# Fitting a nanobody to a YgiT-type zinc finger protein

The surface this nanobody covers spans the target's N-terminal segment, a short strand and the helix that follows it, with hydrophobic side chains in the middle and charged ones around the edge. The target is a bacterial YgiT-type zinc finger domain protein. Every structure and effect described here is a prediction, and none comes from a binding experiment.

Target sequence: MKCMKCGADAVKGFTTDVTDLGNCLIIVRNVPCYKCEECAEVIYTGDTIRKLEAIIEQAKKALSDIAVVDYGKYAA

Starting nanobody: EVQLVESGGGLVQAGGSLRLFCAASGFTDDANPMAWLRQAPGKRREWVADISYGGRTNYADSVKDRFTISRDNAKNTVSLQMNSLKPEDTAIYFCARSDFYYPNSPSDDDSLYAYWGQGTQVTVSS

Folding the sequences together gives this model.
């Protein structure tokens, strides 16, 4: 796919998403993404962000200061 | 026939509040991020706030703690609650939608948005 910020090719990859809610830090590993070959931007599709945000919402309920979860092991 | 239609603009006194609405239709994937941008007379369009499908929000520093973006995924609508309005908030407010989400970048670049509404005028009088 093409990166809309610089126009270069973006290729499939994985990234770690970190969300700091103030009272809880949520780390989601192995999130599928596209990475721009020129500007190194990370790009999520709509499907990815939908599942990622479901993971984050569920992780909040654990009432832990920090949560580390794997994207691929979560049933959405 | 993808459409974004803004509503809720108007004239309000400084210190007042308005709630803007954006109705999205014709999209086959409603999971994409939505945003509000604004353009004051004689100025460049500026990003105001964005929201993901699941409710992750970002705000421009100039509106943080005064504006609240929210979305209703069942109705496919996004709203912007604007409180403590100031004359410098006077602008045409545009609803916009991206096909993709960039987690490590500001969403403030107009080129990130593929779809735009016609805009709604907000005027804040002193």
């Amino acid at each position: 796919m093409k990166c809309m910020k610089c126009g270069a090719d973006a290729v499939k990859g994985f990234t770690t998403d970190v969300t700091d809610l103030g009272n809880c830090l949520i780390i989601v590993r192995n999130v599928p993404c596209y990475k721009c070959e020129e500007c190194a931007e990370v790009i999520y599709t709509g499907d990815t962000i939908r599942k990622l945000e479901a993971i984050i919402e569920q992780a909040k309920k654990a009432l832990s200061d920090i949560a580390v979860v794997d994207y691929g092991k979560y049933a959405a | 026939e993808v459409q974004l239609v803004e509503s809720g603009g108007g004239l309000v006194q400084a210190g007042g509040s308005l709630r803007l609405f954006c109705a999205a239709s014709g999209f086959t994937d409603d999971a994409n991020p939505m945003a509000w941008l604004r353009q004051a007379p004689g100025k460049r369009r500026e990003w105001v706030a964005d929201i993901s499908y699941g409710g992750r929000t970002n705000y421009a520093d100039s509106v943080k703690d005064r504006f609240t973006i929210s979305r209703d995924n069942a109705k496919n609508t996004v709203s912007l609650q604007m409180n403590s309005l100031k004359p410098e908030d006077t602008a045409i407010y545009f609803c916009a939608r991206s096909d993709f989400y960039y987690p490590n970048s500001p969403s403030d670049d107009d080129s990130l948005y593929a779809y735009w509404g016609q805009g709604t005028q907000v005027t804040v009088s002193s």

Residues are numbered sequentially along each chain, without an antibody numbering scheme. Replacements are always in the nanobody, and each variant is built on and compared with the best design so far, called the reference.

## CDR3 and its neighbors across the target's strand and helix

What does A31S/F100H do, given that A31 rests against target G46 and R50, and F100 against target M1, I43 and T45? Predicted binding is essentially unchanged, and the starting design remains the reference. S31 keeps only target R50, H100 keeps only target I43, and binder R56 loses its salt bridge to target E53. The contacts do not explain why these losses are tolerated.

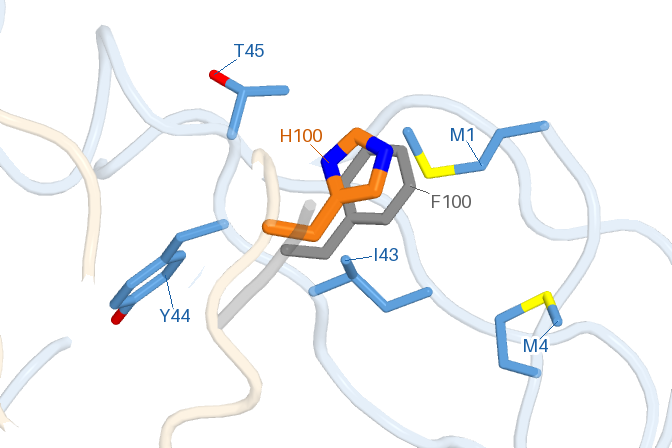
F100H near target M1, I43 and T45, with the old side chain in gray, the new one in orange and target residues in blue. Each close-up shows one of several predicted models, with close polar atoms joined by dashes; only those that persist from model to model count as bonds in the text.

What happens when P103W puts tryptophan in place of the proline lying against target V42 and Y44? Predicted affinity is lower. The variant cannot be placed reliably on the target, so its contacts are unknown. Proline's compact, rigid ring may both fit this spot and help shape CDR3.

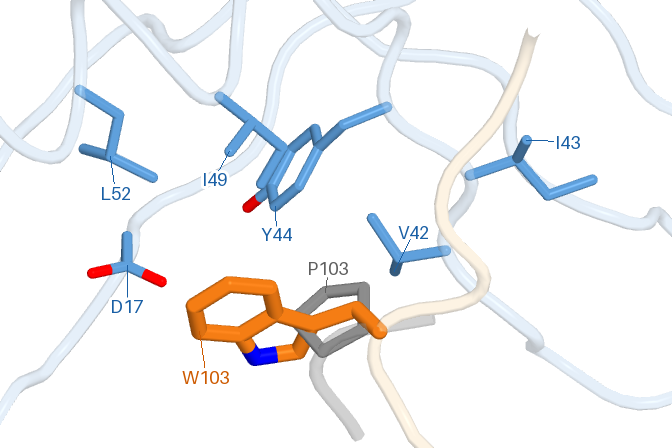
P103W with target V42, I43 and Y44.

How does S105W fare, replacing a serine that hydrogen bonds to target K5 and E41? Predicted binding is improved, and this variant becomes the reference. W105 lies against target M4 and K5, while binder Y102 gains side-chain contact with that methionine and binder L112 loses contact with the lysine. The broad indole probably covers enough nonpolar surface to outweigh the lost hydrogen bonds.

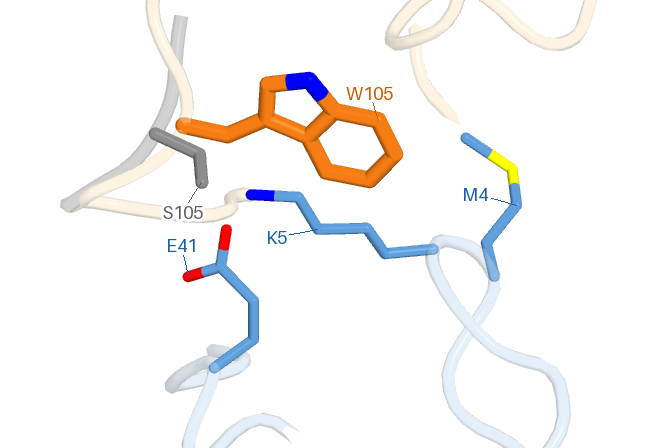
S105W beside target M4, K5 and E41.

What about R56N/Y102M, where R56 touches target T19 and forms a salt bridge with target E53, and Y102 covers target M4 and I43? This variant is expected to be a much weaker binder, with no dependable binding geometry. Losing the charge, the aromatic ring or both could be responsible.

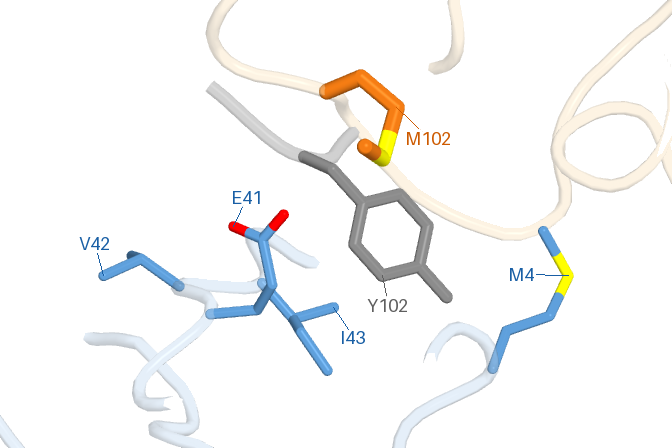
Y102M, laid onto the earlier design's pose, near target M4, E41 and I43.

What comes of G54L/L112V, when G54 only grazes target E53 and L112 only grazes target M4? The predicted effect is negative. L54 leans on target E53 and makes a backbone hydrogen bond to it, and V112 stays marginal, but binder D29 loses its hydrogen bond to the backbone of target G46. A local gain may come at the expense of fit elsewhere, though neither replacement is tested alone.

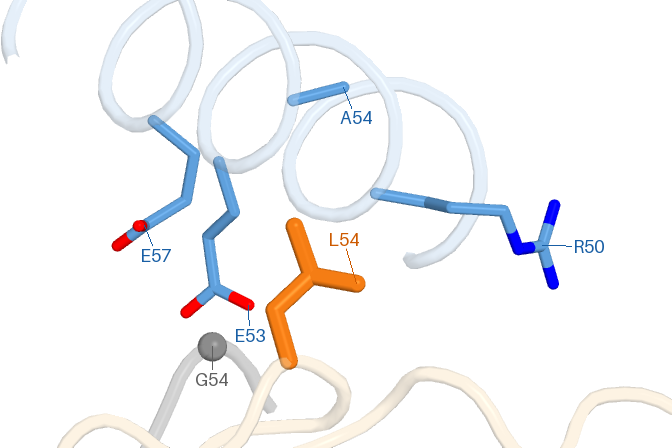
G54L beside target R50, E53 and E57.

## The middle of CDR3 along the target's strand

How does the loop respond to D99I/P103K/N104I? In the reference, P103 sits on target V42 and Y44, while D99 brushes target M4 and N104 brushes target E41 and V42. Predicted binding is greatly reduced, and no reliable complex emerges. That fits a structural role for the proline, although the other replacements may contribute.

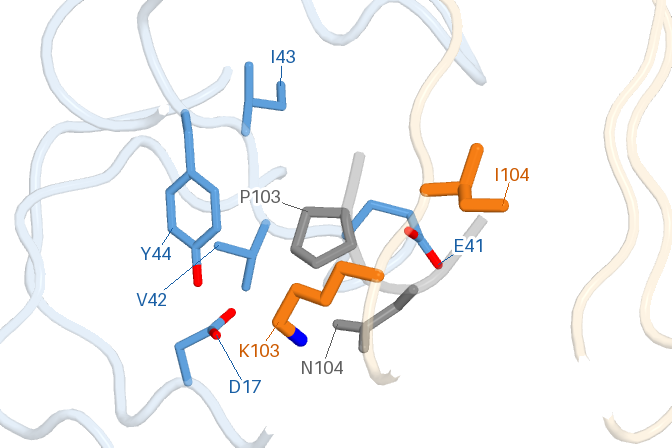
P103K and N104I along target E41, V42, I43 and Y44.

What is the effect of F100S/Y101W/N104V? F100 covers target M1, I43 and T45, and N104 lightly touches target E41 and V42. Y101 pairs its backbone with that of target Y44 and rests its ring against target Y44 and I49. Predicted affinity is much lower, and the nanobody's placement is uncertain. Shrinking one aromatic residue while enlarging its neighbor plausibly disrupts the hydrophobic center.

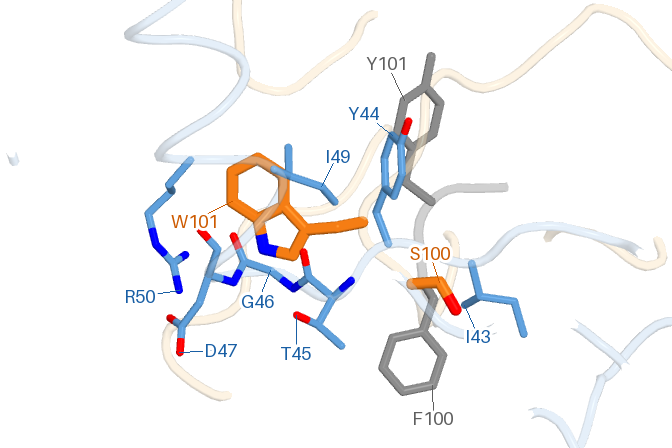
Y101W and F100S, laid onto the earlier design's pose, near target I43, Y44, T45 and I49.

What does Y101I do alone, exchanging the ring on target Y44 and I49 for a branched aliphatic group? It is expected to reduce affinity sharply, and the model gives no trustworthy arrangement. Hydrophobicity alone seems insufficient here. Tyrosine's particular shape may fill the site while keeping the backbones aligned for their hydrogen bond.

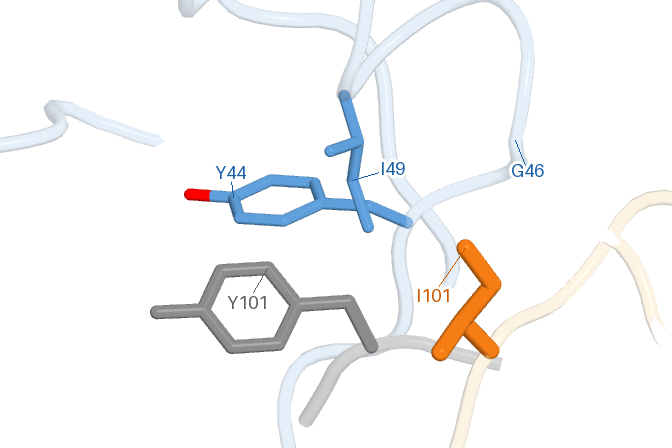
Y101I with target Y44, G46 and I49.

## CDR1 and CDR2 against the helix

What follows from G54A/D99E, at positions that make only glancing contact with target E53 and M4, respectively? Predicted affinity is higher, and both replacements enter the reference. A54 nestles against target E53 and E57, while E99 remains peripheral. Binder S52 gains a hydrogen bond to target E53, and binder R56 leaves target T19. A methyl group may suit this space better than leucine's bulk, but both come with a second replacement, so the credit is uncertain.

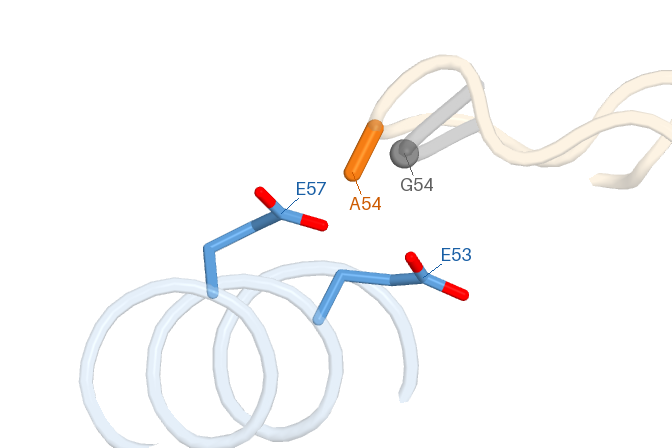
G54A facing target E53 and E57.

How does D29Y/A31S fare? D29 forms a salt bridge with target R50 and a hydrogen bond to the backbone of target G46, and A31 contacts target G46, I49 and R50. The predicted effect is strongly negative. Y29 hardly reaches target D47. S31 hydrogen bonds to the target G46 backbone and stays against target R50, and binder A54 gains a backbone hydrogen bond to target E53. In this setting, tyrosine seems to give up aspartate's interactions for little return.

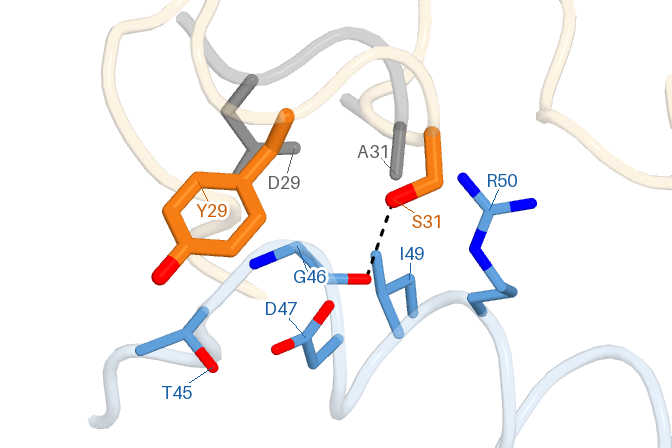
A31S and D29Y near target G46, D47, I49 and R50.

And what of D29Y/A31S/N32L, which makes the same pair of replacements and also changes an asparagine that just brushes target I49? Predicted binding is greatly improved, and all three are carried forward. Y29 now lies across target T45, G46 and D47, and S31 makes the same contacts as in the previous variant. Binder Y53 and A54 gain backbone hydrogen bonds to target E53, and binder A114 meets target M4.

Only N32L separates these two variants, so it makes the difference in this background. Yet L32 merely skims target G46, which cannot explain so large a change. It may instead shape CDR1 so that the tyrosine can settle onto the target.

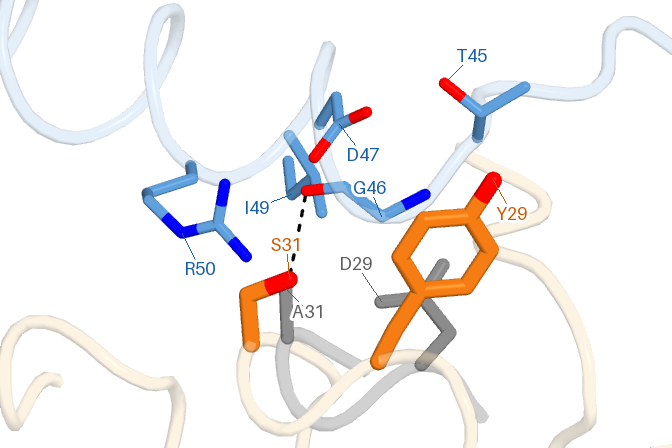
A31S and D29Y with target T45, G46, D47 and R50.

What does Y53E/R56T do to CDR2? Y53 lies against target R50 and makes a backbone hydrogen bond to target E53, while R56 forms salt bridges with target E53 and E57. Predicted affinity is far lower, with no well-defined complex. Adding a negative charge and removing a positive one beside these glutamates is probably unfavorable, and the missing ring may also matter.

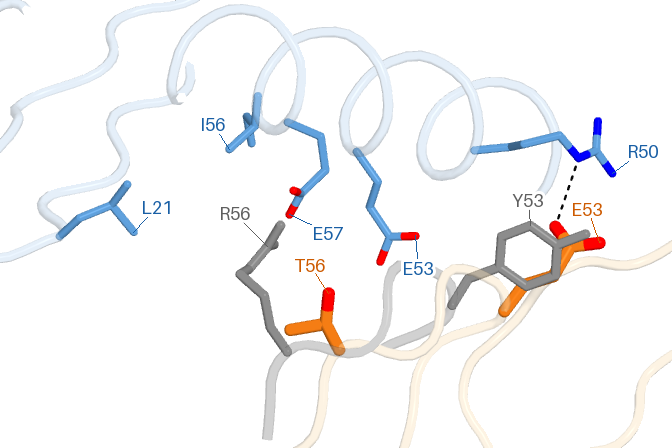
Y53E and R56T near target R50, E53 and E57.

## The start of the helix and the patch around target M4

What results from Y29T/P103L, with Y29 spanning target T45, G46 and D47, and P103 touching target V42 and Y44? Predicted binding is much reduced, and the nanobody shifts. T29 retains only target G46, while L103 contacts target V42 and pairs with its backbone but loses target Y44.

Elsewhere, binder S31 and L32 gain contact with target I49 and G46, respectively, and binder Y53 trades target R50 for a hydrogen bond to target D17. The hydrogen bonds from binder S31 to target G46 and binder S52 to target E53 disappear. The new contacts apparently cannot make up for the original fit.

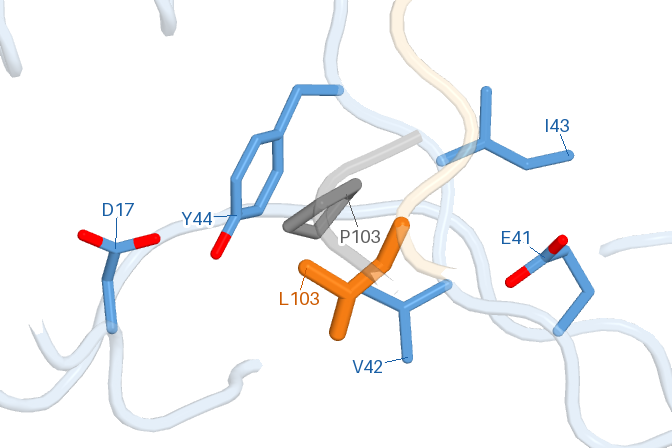
P103L beside target D17, V42 and Y44.

Does L112Y matter, at a leucine with only slight contact to target M4? Predicted binding is about unchanged, so the reference keeps leucine. Tyrosine makes equally little contact, suggesting that this position lies at the fringe of the interface.

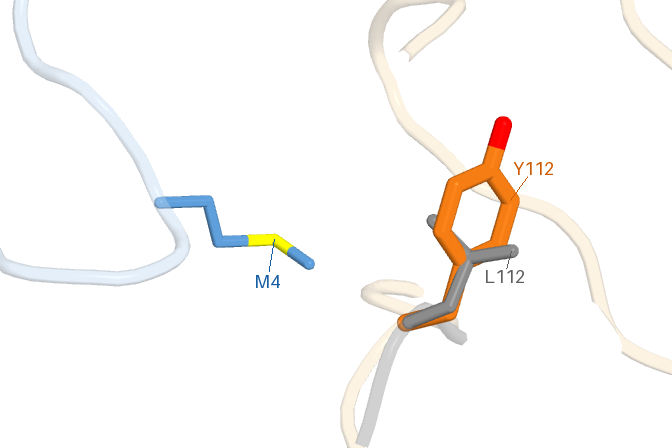
L112Y with target M4.

What happens when Y29D restores the original aspartate in place of the ring covering target T45, G46 and D47? The variant is expected to be a weaker binder. D29 touches target G46 and hydrogen bonds to its backbone, but the earlier salt bridge does not return. Binder S31 now rests on target G46 and switches its hydrogen bond from there to target R50. With L32 present, tyrosine's broader coverage appears to be worth more than aspartate's polar contact.

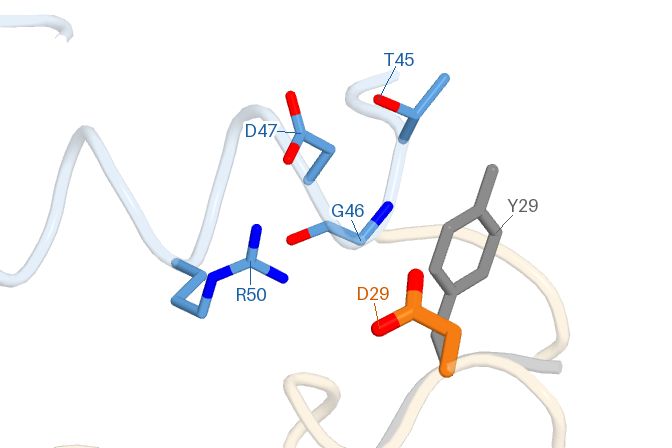
Y29D near target T45, G46, D47 and R50.

How does Y29D/D30N/W105I compare? Along with the same tyrosine, it replaces D30, which forms a salt bridge with target R50, and W105, which covers target M4 and K5. It is expected to reduce affinity substantially. D29 again engages only target G46, N30 has no lasting contact, and I105 touches target E41 instead. Binder S31 loses its hydrogen bond to target G46, and binder A114 loses target M4. The drop exceeds that of Y29D alone, suggesting that the salt bridge, the indole or both contribute.

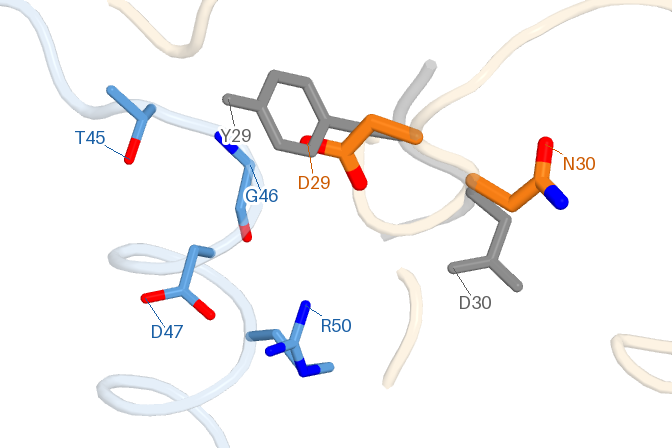
Y29D and D30N beside target G46, D47 and R50.

What is the effect of Y29K/L32F/A114M, where Y29 lies over target T45 through D47, L32 grazes target G46, and A114 contacts target M4? Predicted affinity is much lower, and the binding geometry is unresolved. Lysine might seem a natural partner for target D47, but losing the ring or crowding either of the other sites could outweigh any attraction.

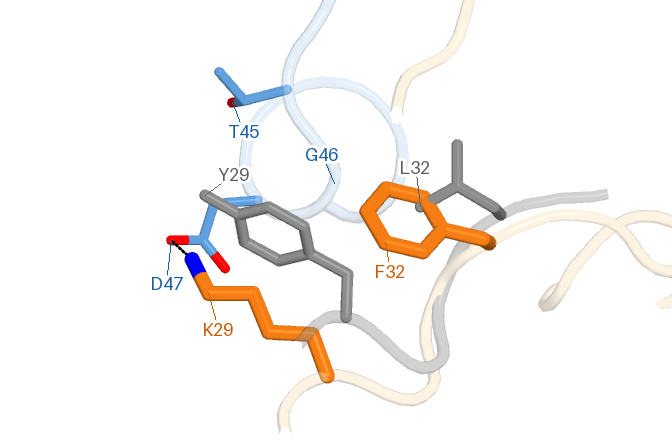
Y29K and L32F with target T45, G46 and D47.

## The interface as a whole

The best design is D29Y/A31S/N32L/G54A/D99E/S105W, which is expected to be a much stronger binder than the starting nanobody and has a confidently modelled interface.

Its sequence: EVQLVESGGGLVQAGGSLRLFCAASGFTYDSLPMAWLRQAPGKRREWVADISYAGRTNYADSVKDRFTISRDNAKNTVSLQMNSLKPEDTAIYFCARSEFYYPNWPSDDDSLYAYWGQGTQVTVSS

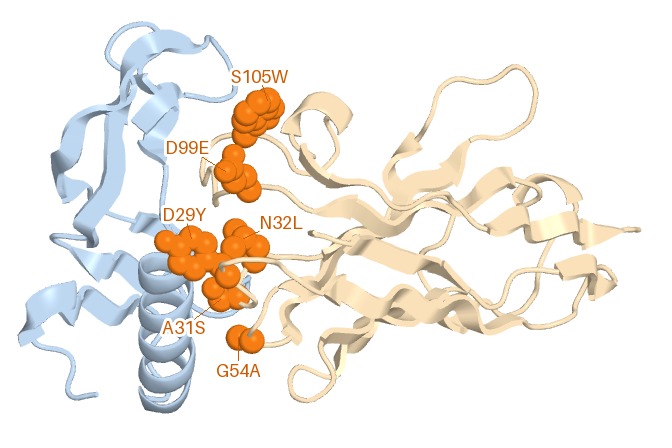
The final complex, with the target in pale blue, the nanobody in pale orange and side chains that differ from the start as orange spheres.

At the center, the predictions favor keeping the CDR3 rings of F100, Y101, Y102 and P103 over target M1, M4, V42, I43, Y44 and I49. Single replacements give the clearest support for tyrosine at 101 and proline at 103, while histidine at 100 is tolerated alongside A31S. Nearby, tryptophan at 105 is preferred for covering target M4 and K5.

Along the helix, they favor CDR1 tyrosine at 29 together with leucine at 32, with D30 and a small residue at 31 facing target R50. In CDR2, the preferred combination is aromatic Y53 against target R50, with hydrogen-bonding S52, small A54 and positive R56 meeting the acidic patch of target E53 and E57.

The predictions argue against stripping the central rings, making CDR2 more acidic, or introducing Y29 without L32. They offer little reason to enlarge binder position 112, but light contact does not always mean a position is unimportant, since binder residue 32 scarcely touches the target and still changes how its loop is predicted to fit.